# Side-chain replacements in a minibinder against a catfish fatty-acid binding protein

The site on this target, a cytosolic fatty-acid binding domain-containing protein from Siluroidei, poses a mixed chemical problem: a binder must cover exposed aliphatic side chains while accommodating the charged and polar groups beside them.

Target sequence: MDVFFGSWKFDKSENFDDYMKAIGVNDELISVANVVKPVITISQEEESVVITTQTVISKKEIRFQLGEEFEEKSIDGRSCKSVINLEGEKLVQVQKDESREITIVREIQDGKLITTLTCDEVTAVVTYEKV

Starting binder, 94 residues: SEEEEKRRLRRKMKRVIRRLRRLIRRFFEMEDRGEITSEELKRRFARILLRFYRIAMRLAKFGERSVEEIERSVRELEELVEEMRNLVREAERQ

All structures and outcomes are computed rather than measured, each effect resting on an assessment of a predicted interface.

The site comprises a target helix bearing E28, L29, S31, V32, N34 and V35, and target loops bearing N26, K37, V56 and I57. Two binder helices lie against it. Below, target residues are labelled as such, and all others belong to the binder. Each design is made from, and compared with, the best one so far, called the parent.

(1) With M13K in place, the binder is predicted to outperform the parent. On helix 1, M13 only grazes target E28, whereas K13 forms a salt bridge with it. A flexible cation probably suits this carboxylate better than a neutral thioether does. M13K is carried forward.

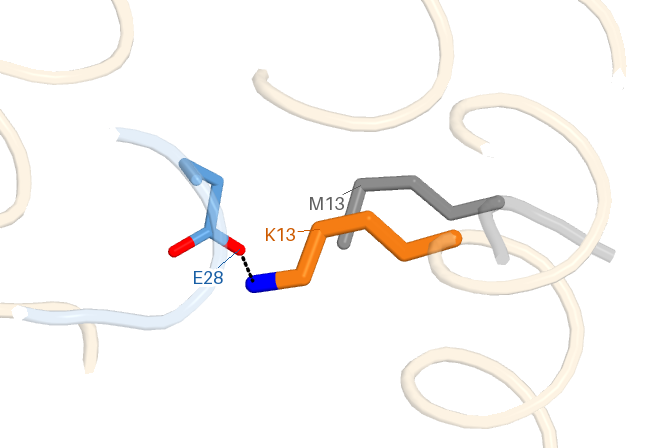
M13K beside target E28, with the old side chain in gray, the new one in orange and the target residue in blue. Each close-up shows one of several predicted models, with close polar atoms joined by dashes; the discussion ignores those that don't recur across predictions.

(2) With K14N, computed binding comes out weaker than for the parent. K14, on helix 1, makes marginal contact with target D27; N14 has no stable partner, and R21 loses its contact with target S31. Removing a positive charge near an acidic residue may explain the loss. K14 is retained.

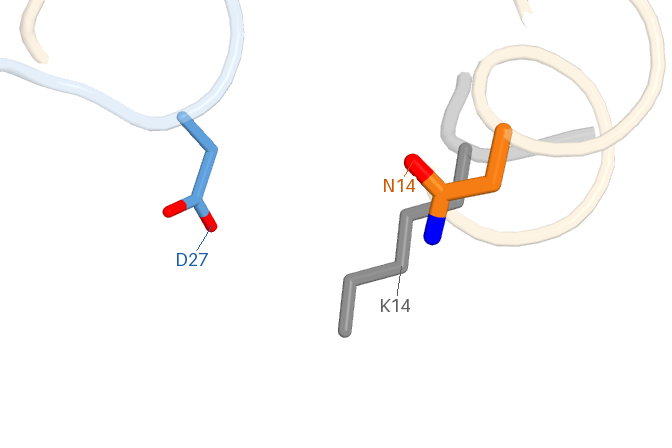
K14N, shown with target D27.

(3) If Y53R/M57Y were made, predicted binding would be essentially untouched. On helix 2, R53 keeps the tyrosine's contacts with target V32 and I57, gives up target L29 and adds a hydrogen bond to the backbone of target I57. Y57 rests on target L29 as methionine does, and A60 gains contact there. These changes may offset one another, and neither replacement is kept.

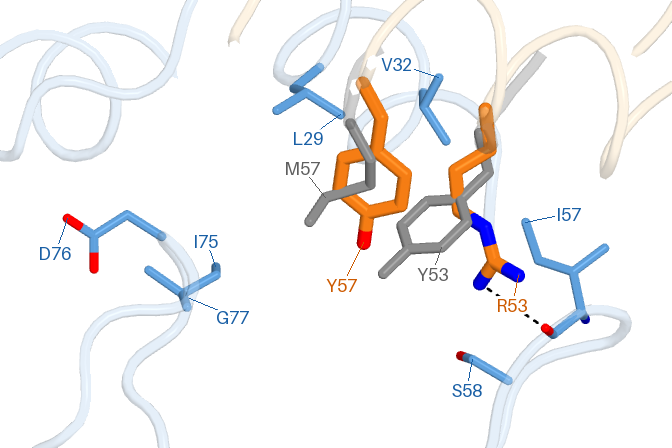
Y53R/M57Y amid target residues including L29, V32 and I57.

(4) With K13H, the binder is predicted to grip the target far worse. The parent's salt bridge joins helix 1 to target E28, but the variant cannot be placed reliably, so its contacts are unknown. Histidine, shorter and mostly uncharged, is presumably a poor partner for that carboxylate. K13 stays.

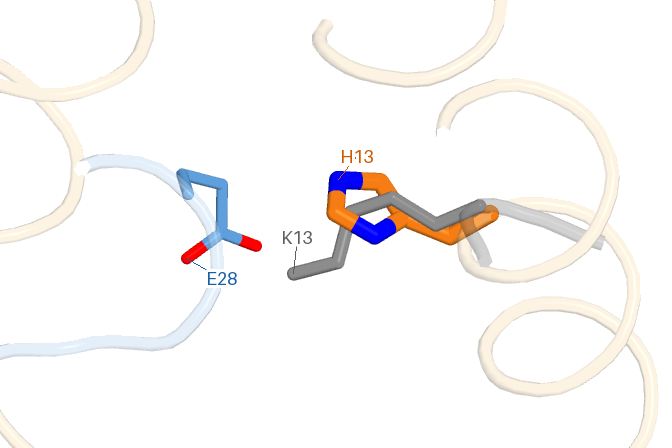
K13H, shown with target E28.

(5) With I24F/Y53V in place, the binder is expected to underperform the parent by a wide margin. In the parent, I24 on helix 1 meets target V35, and Y53 on helix 2 spans target L29, V32 and I57. The variant yields no dependable arrangement. Phenylalanine may crowd one contact or valine underfill the other, but the effects cannot be separated. Both are dropped.

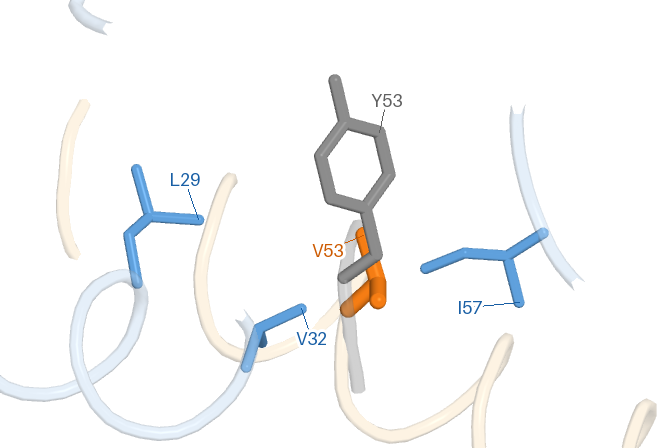
Y53V, shown with target L29, V32 and I57.

(6) With L59Q, modelled binding is weaker than for the parent. L59, on helix 2, lies against target E28, while the glutamine variant's placement is uncertain. Glutamate has a nonpolar stem beneath its charge, which leucine may cover better than an amide side chain can. The parent is unchanged.

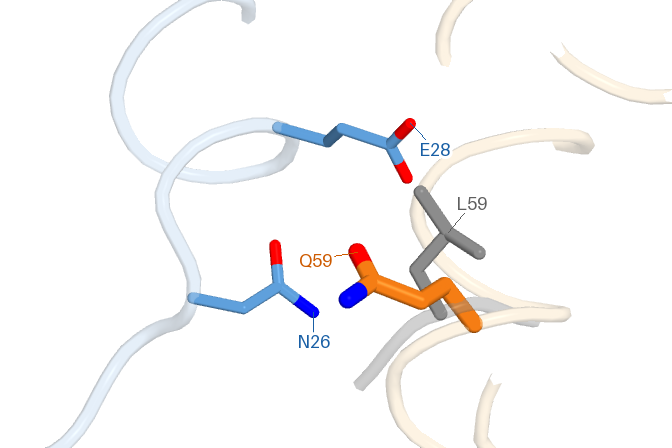
L59Q near target N26 and E28.

(7) If I17L/D32W were made, binding would be expected to suffer. Both positions are on helix 1. L17 contacts target E28 as isoleucine does, but W32 gives up the aspartate's salt bridge to target K37 and finds no lasting substitute. Target V35 also gains F28 and loses R21 as a partner. The missing charge pair is a plausible cause, though not an isolated one. Neither replacement is kept.

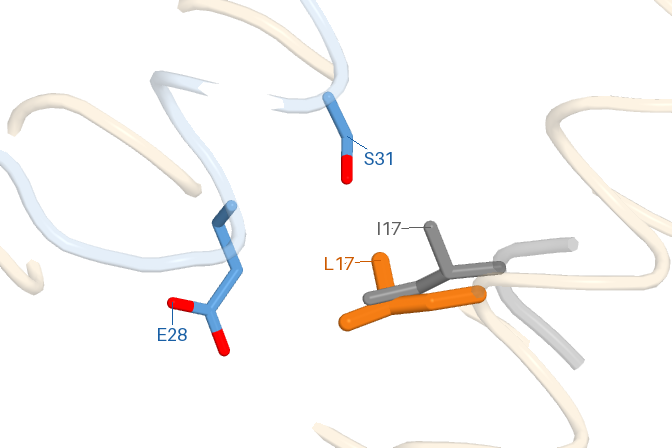
I17L near target E28 and S31.

(8) With M57F, the modelled binder grips the target about the same. On helix 2, M57 rests on target L29, which F57 only brushes, while A60 gains contact with target N26 and L29. One contact may compensate for the other, and M57 stays.

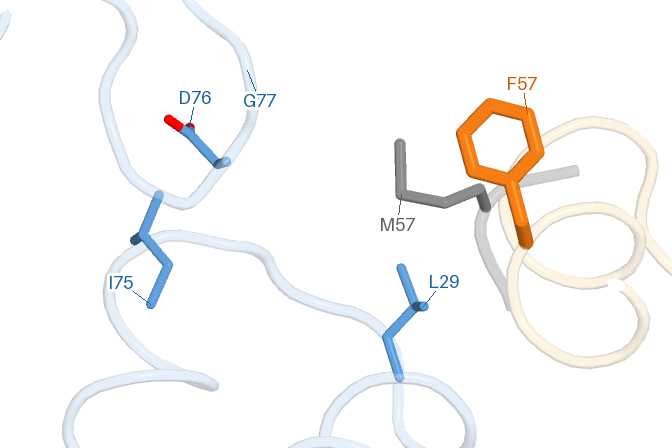
M57F, shown with target L29, I75, D76 and G77.

(9) With K61R in place, the binder is predicted to match the parent. Neither side chain at this helix 2 position engages the target consistently, and the charge is conserved, which fits the lack of effect. The replacement is not kept.

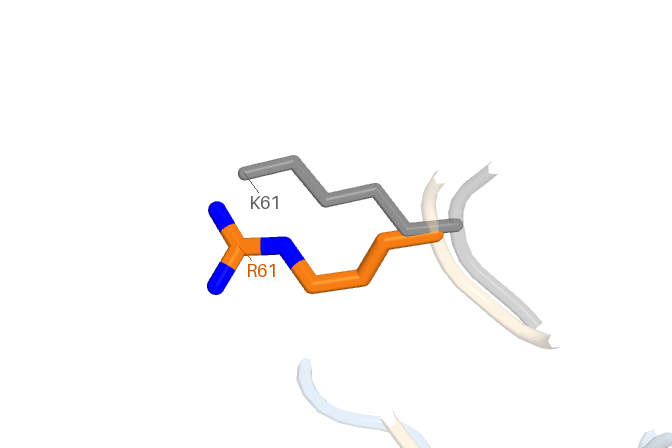
K61R, with no target residue near enough to be drawn.

(10) With R21Y/M57F, computed binding comes out far weaker than for the parent. R21 on helix 1 lies across target S31, N34 and V35, and M57 on helix 2 meets target L29; the variant has no trustworthy bound structure. Because M57F alone is neutral in design 8, the likely cause is the rigid ring at position 21, alone or in combination. Both are discarded.

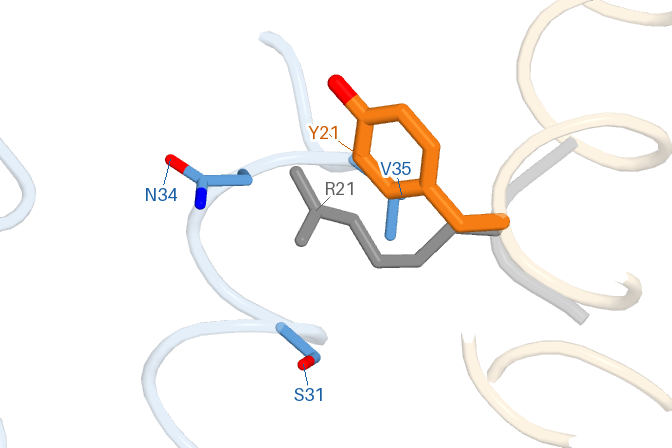
R21Y, shown with target S31, N34 and V35.

(11) If L49K/L59Y were made, predicted binding would be severely compromised. In the parent, these helix 2 leucines contact target I57 and E28, respectively. The variant's position on the target is unresolved. A charge facing a nonpolar loop, an oversized ring at position 59, or both could be responsible. The parent stands.

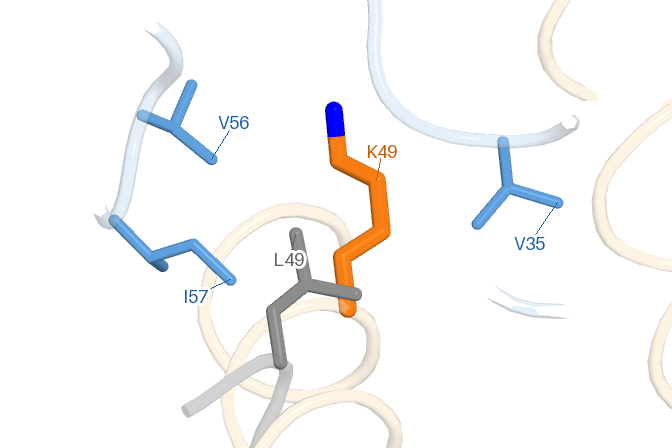
L49K near target V35, V56 and I57.

(12) With R21Q, the binder is predicted to grip the target far better. On helix 1, Q21 keeps the arginine's contacts with target S31 and V35, leaves target N34, and hydrogen-bonds to the backbone of target S31. R25 now reaches target V35, and A60 gains target N26 and L29. The shorter, neutral amide may let both helices settle more snugly while supplying a directional bond. R21Q is carried forward.

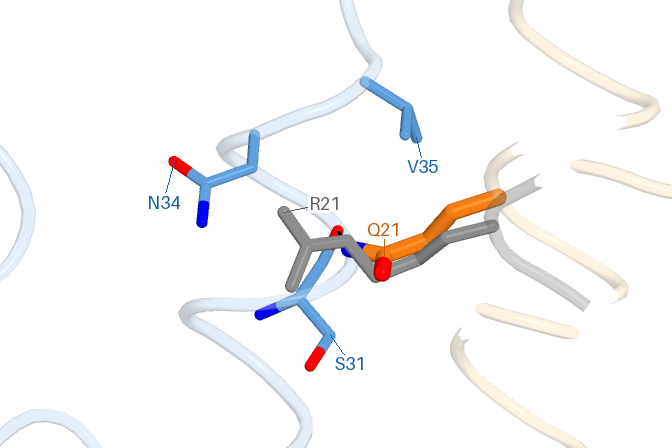
R21Q, shown with target S31, N34 and V35.

(13) With F45Y/L59I in place, the binder is expected to outperform the parent. On helix 2, F45 has no persistent partner, whereas Y45 meets target V56; I59 preserves the leucine's contact with target E28. Meanwhile F28 loses target V56, L49 loses target I57, and the salt bridge from D32 to target K37 disappears. The new tyrosine contact may outweigh these losses, but neither replacement is tested alone. Both are carried forward.

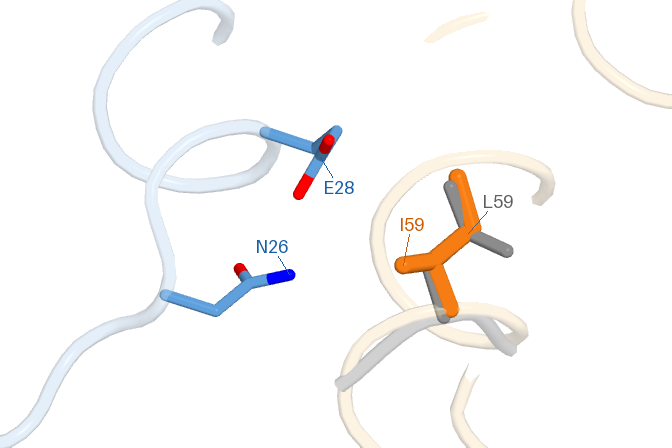
L59I near target N26 and E28.

(14) With A56L, modelled binding comes out weaker than for the parent. Both side chains sit on helix 2 against target E28 and L29. With leucine, however, K13 loses its salt bridge, and Q21 loses its backbone hydrogen bond and its contact with target V35. In exchange, Q21 forms a different hydrogen bond to target S31, I17 meets target E28 and F28 meets target V35. The added bulk appears to shift the interface, and A56 stays.

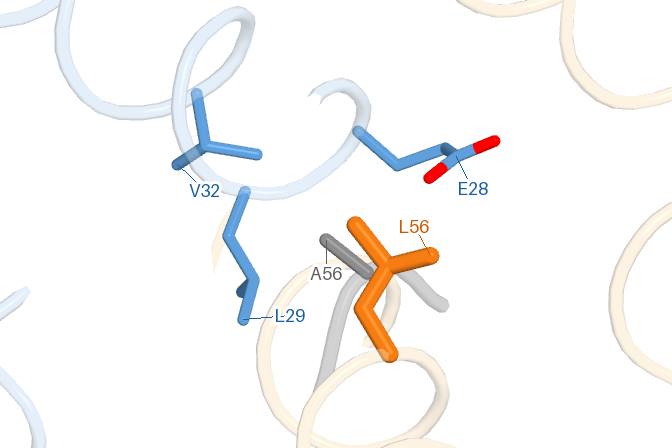
A56L, shown with target E28, L29 and V32.

(15) If A46R were made, binding would be expected to stay much the same. A46, on helix 2, skims target V56 and I57, while R46 lies against target V56. Fuller contact here seems to add little, perhaps because ordering a long side chain has a cost. The replacement is not kept.

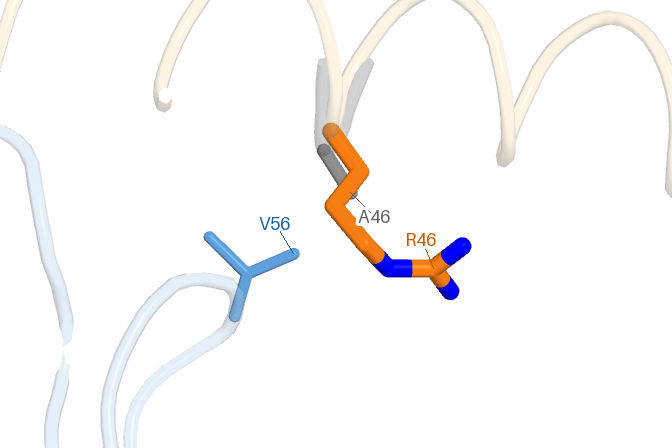
A46R beside target V56.

(16) With Y53L, the modelled binder grips the target about the same. On helix 2, L53 holds target V32 and I57 but lacks the tyrosine's reach to target L29. Y45 also loses target V56, and M57 loses target L29. The contacts do not explain why these losses cost so little. Y53 is retained.

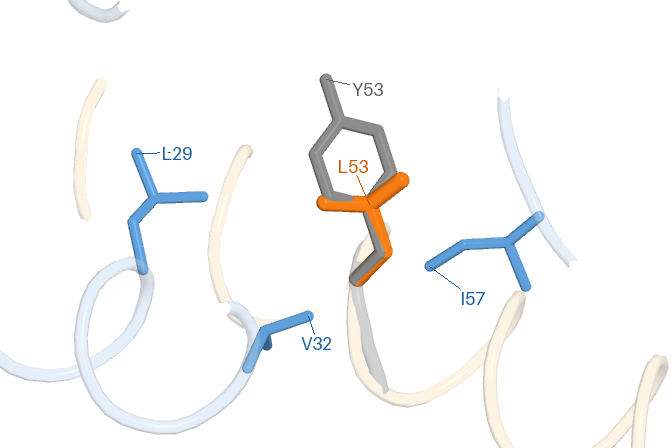
Y53L, shown with target L29, V32 and I57.

(17) With L50K in place, the binder is predicted to match the parent. Either side chain at this helix 2 position contacts target I57. The lysine's methylenes probably stand in for leucine while its charge remains in solvent. The parent is unchanged.

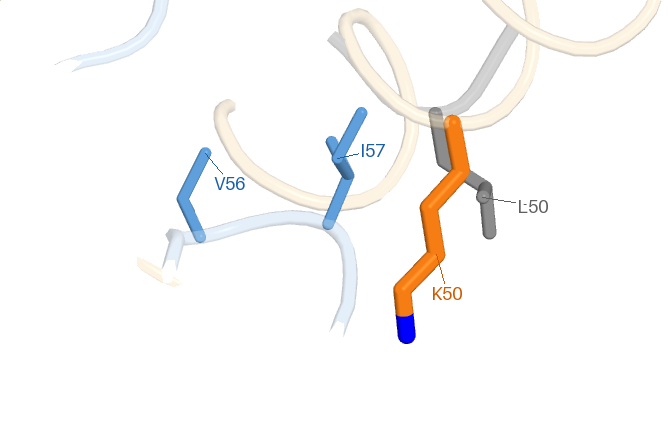
L50K near target V56 and I57.

The best overall is design 13, which carries M13K/R21Q/F45Y/L59I. Its interface is modelled with confidence, and its predicted binding is far better than that of the starting binder.

Final sequence: SEEEEKRRLRRKKKRVIRRLQRLIRRFFEMEDRGEITSEELKRRYARILLRFYRIAMRIAKFGERSVEEIERSVRELEELVEEMRNLVREAERQ

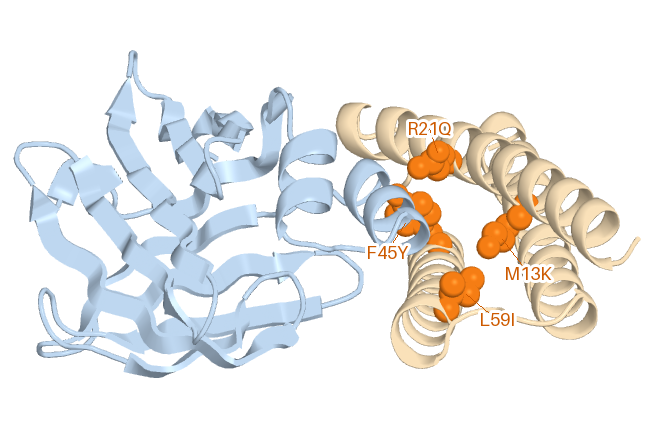
The final complex, with the target in pale blue, the binder in pale orange and the side chains that differ from the start as orange spheres.

On helix 1, the predictions favor well-matched polar groups: lysine at position 13 to pair with target E28, and glutamine at 21 to bond to the backbone of target S31. Lysine is also preferred to asparagine at 14, near target D27. I24 and R25 cover target V35, and F28 lies against target K37.

On helix 2, they favor a largely nonpolar face. F52 and Y53 cover target V32, the small A56 and A60 fit against target L29, and an aliphatic residue at 59 lies along target E28. Y45, favored together with I59, joins L49 at target V56. Positions 46, 50, 53, 57 and 61 each tolerate at least one alternative without gain.

The predictions argue against histidine at 13, leucine's bulk at 56 and glutamine at 59, and probably against tyrosine at 21. I24F/Y53V, I17L/D32W and L49K/L59Y are disfavored as pairs, although the member responsible in each is unresolved.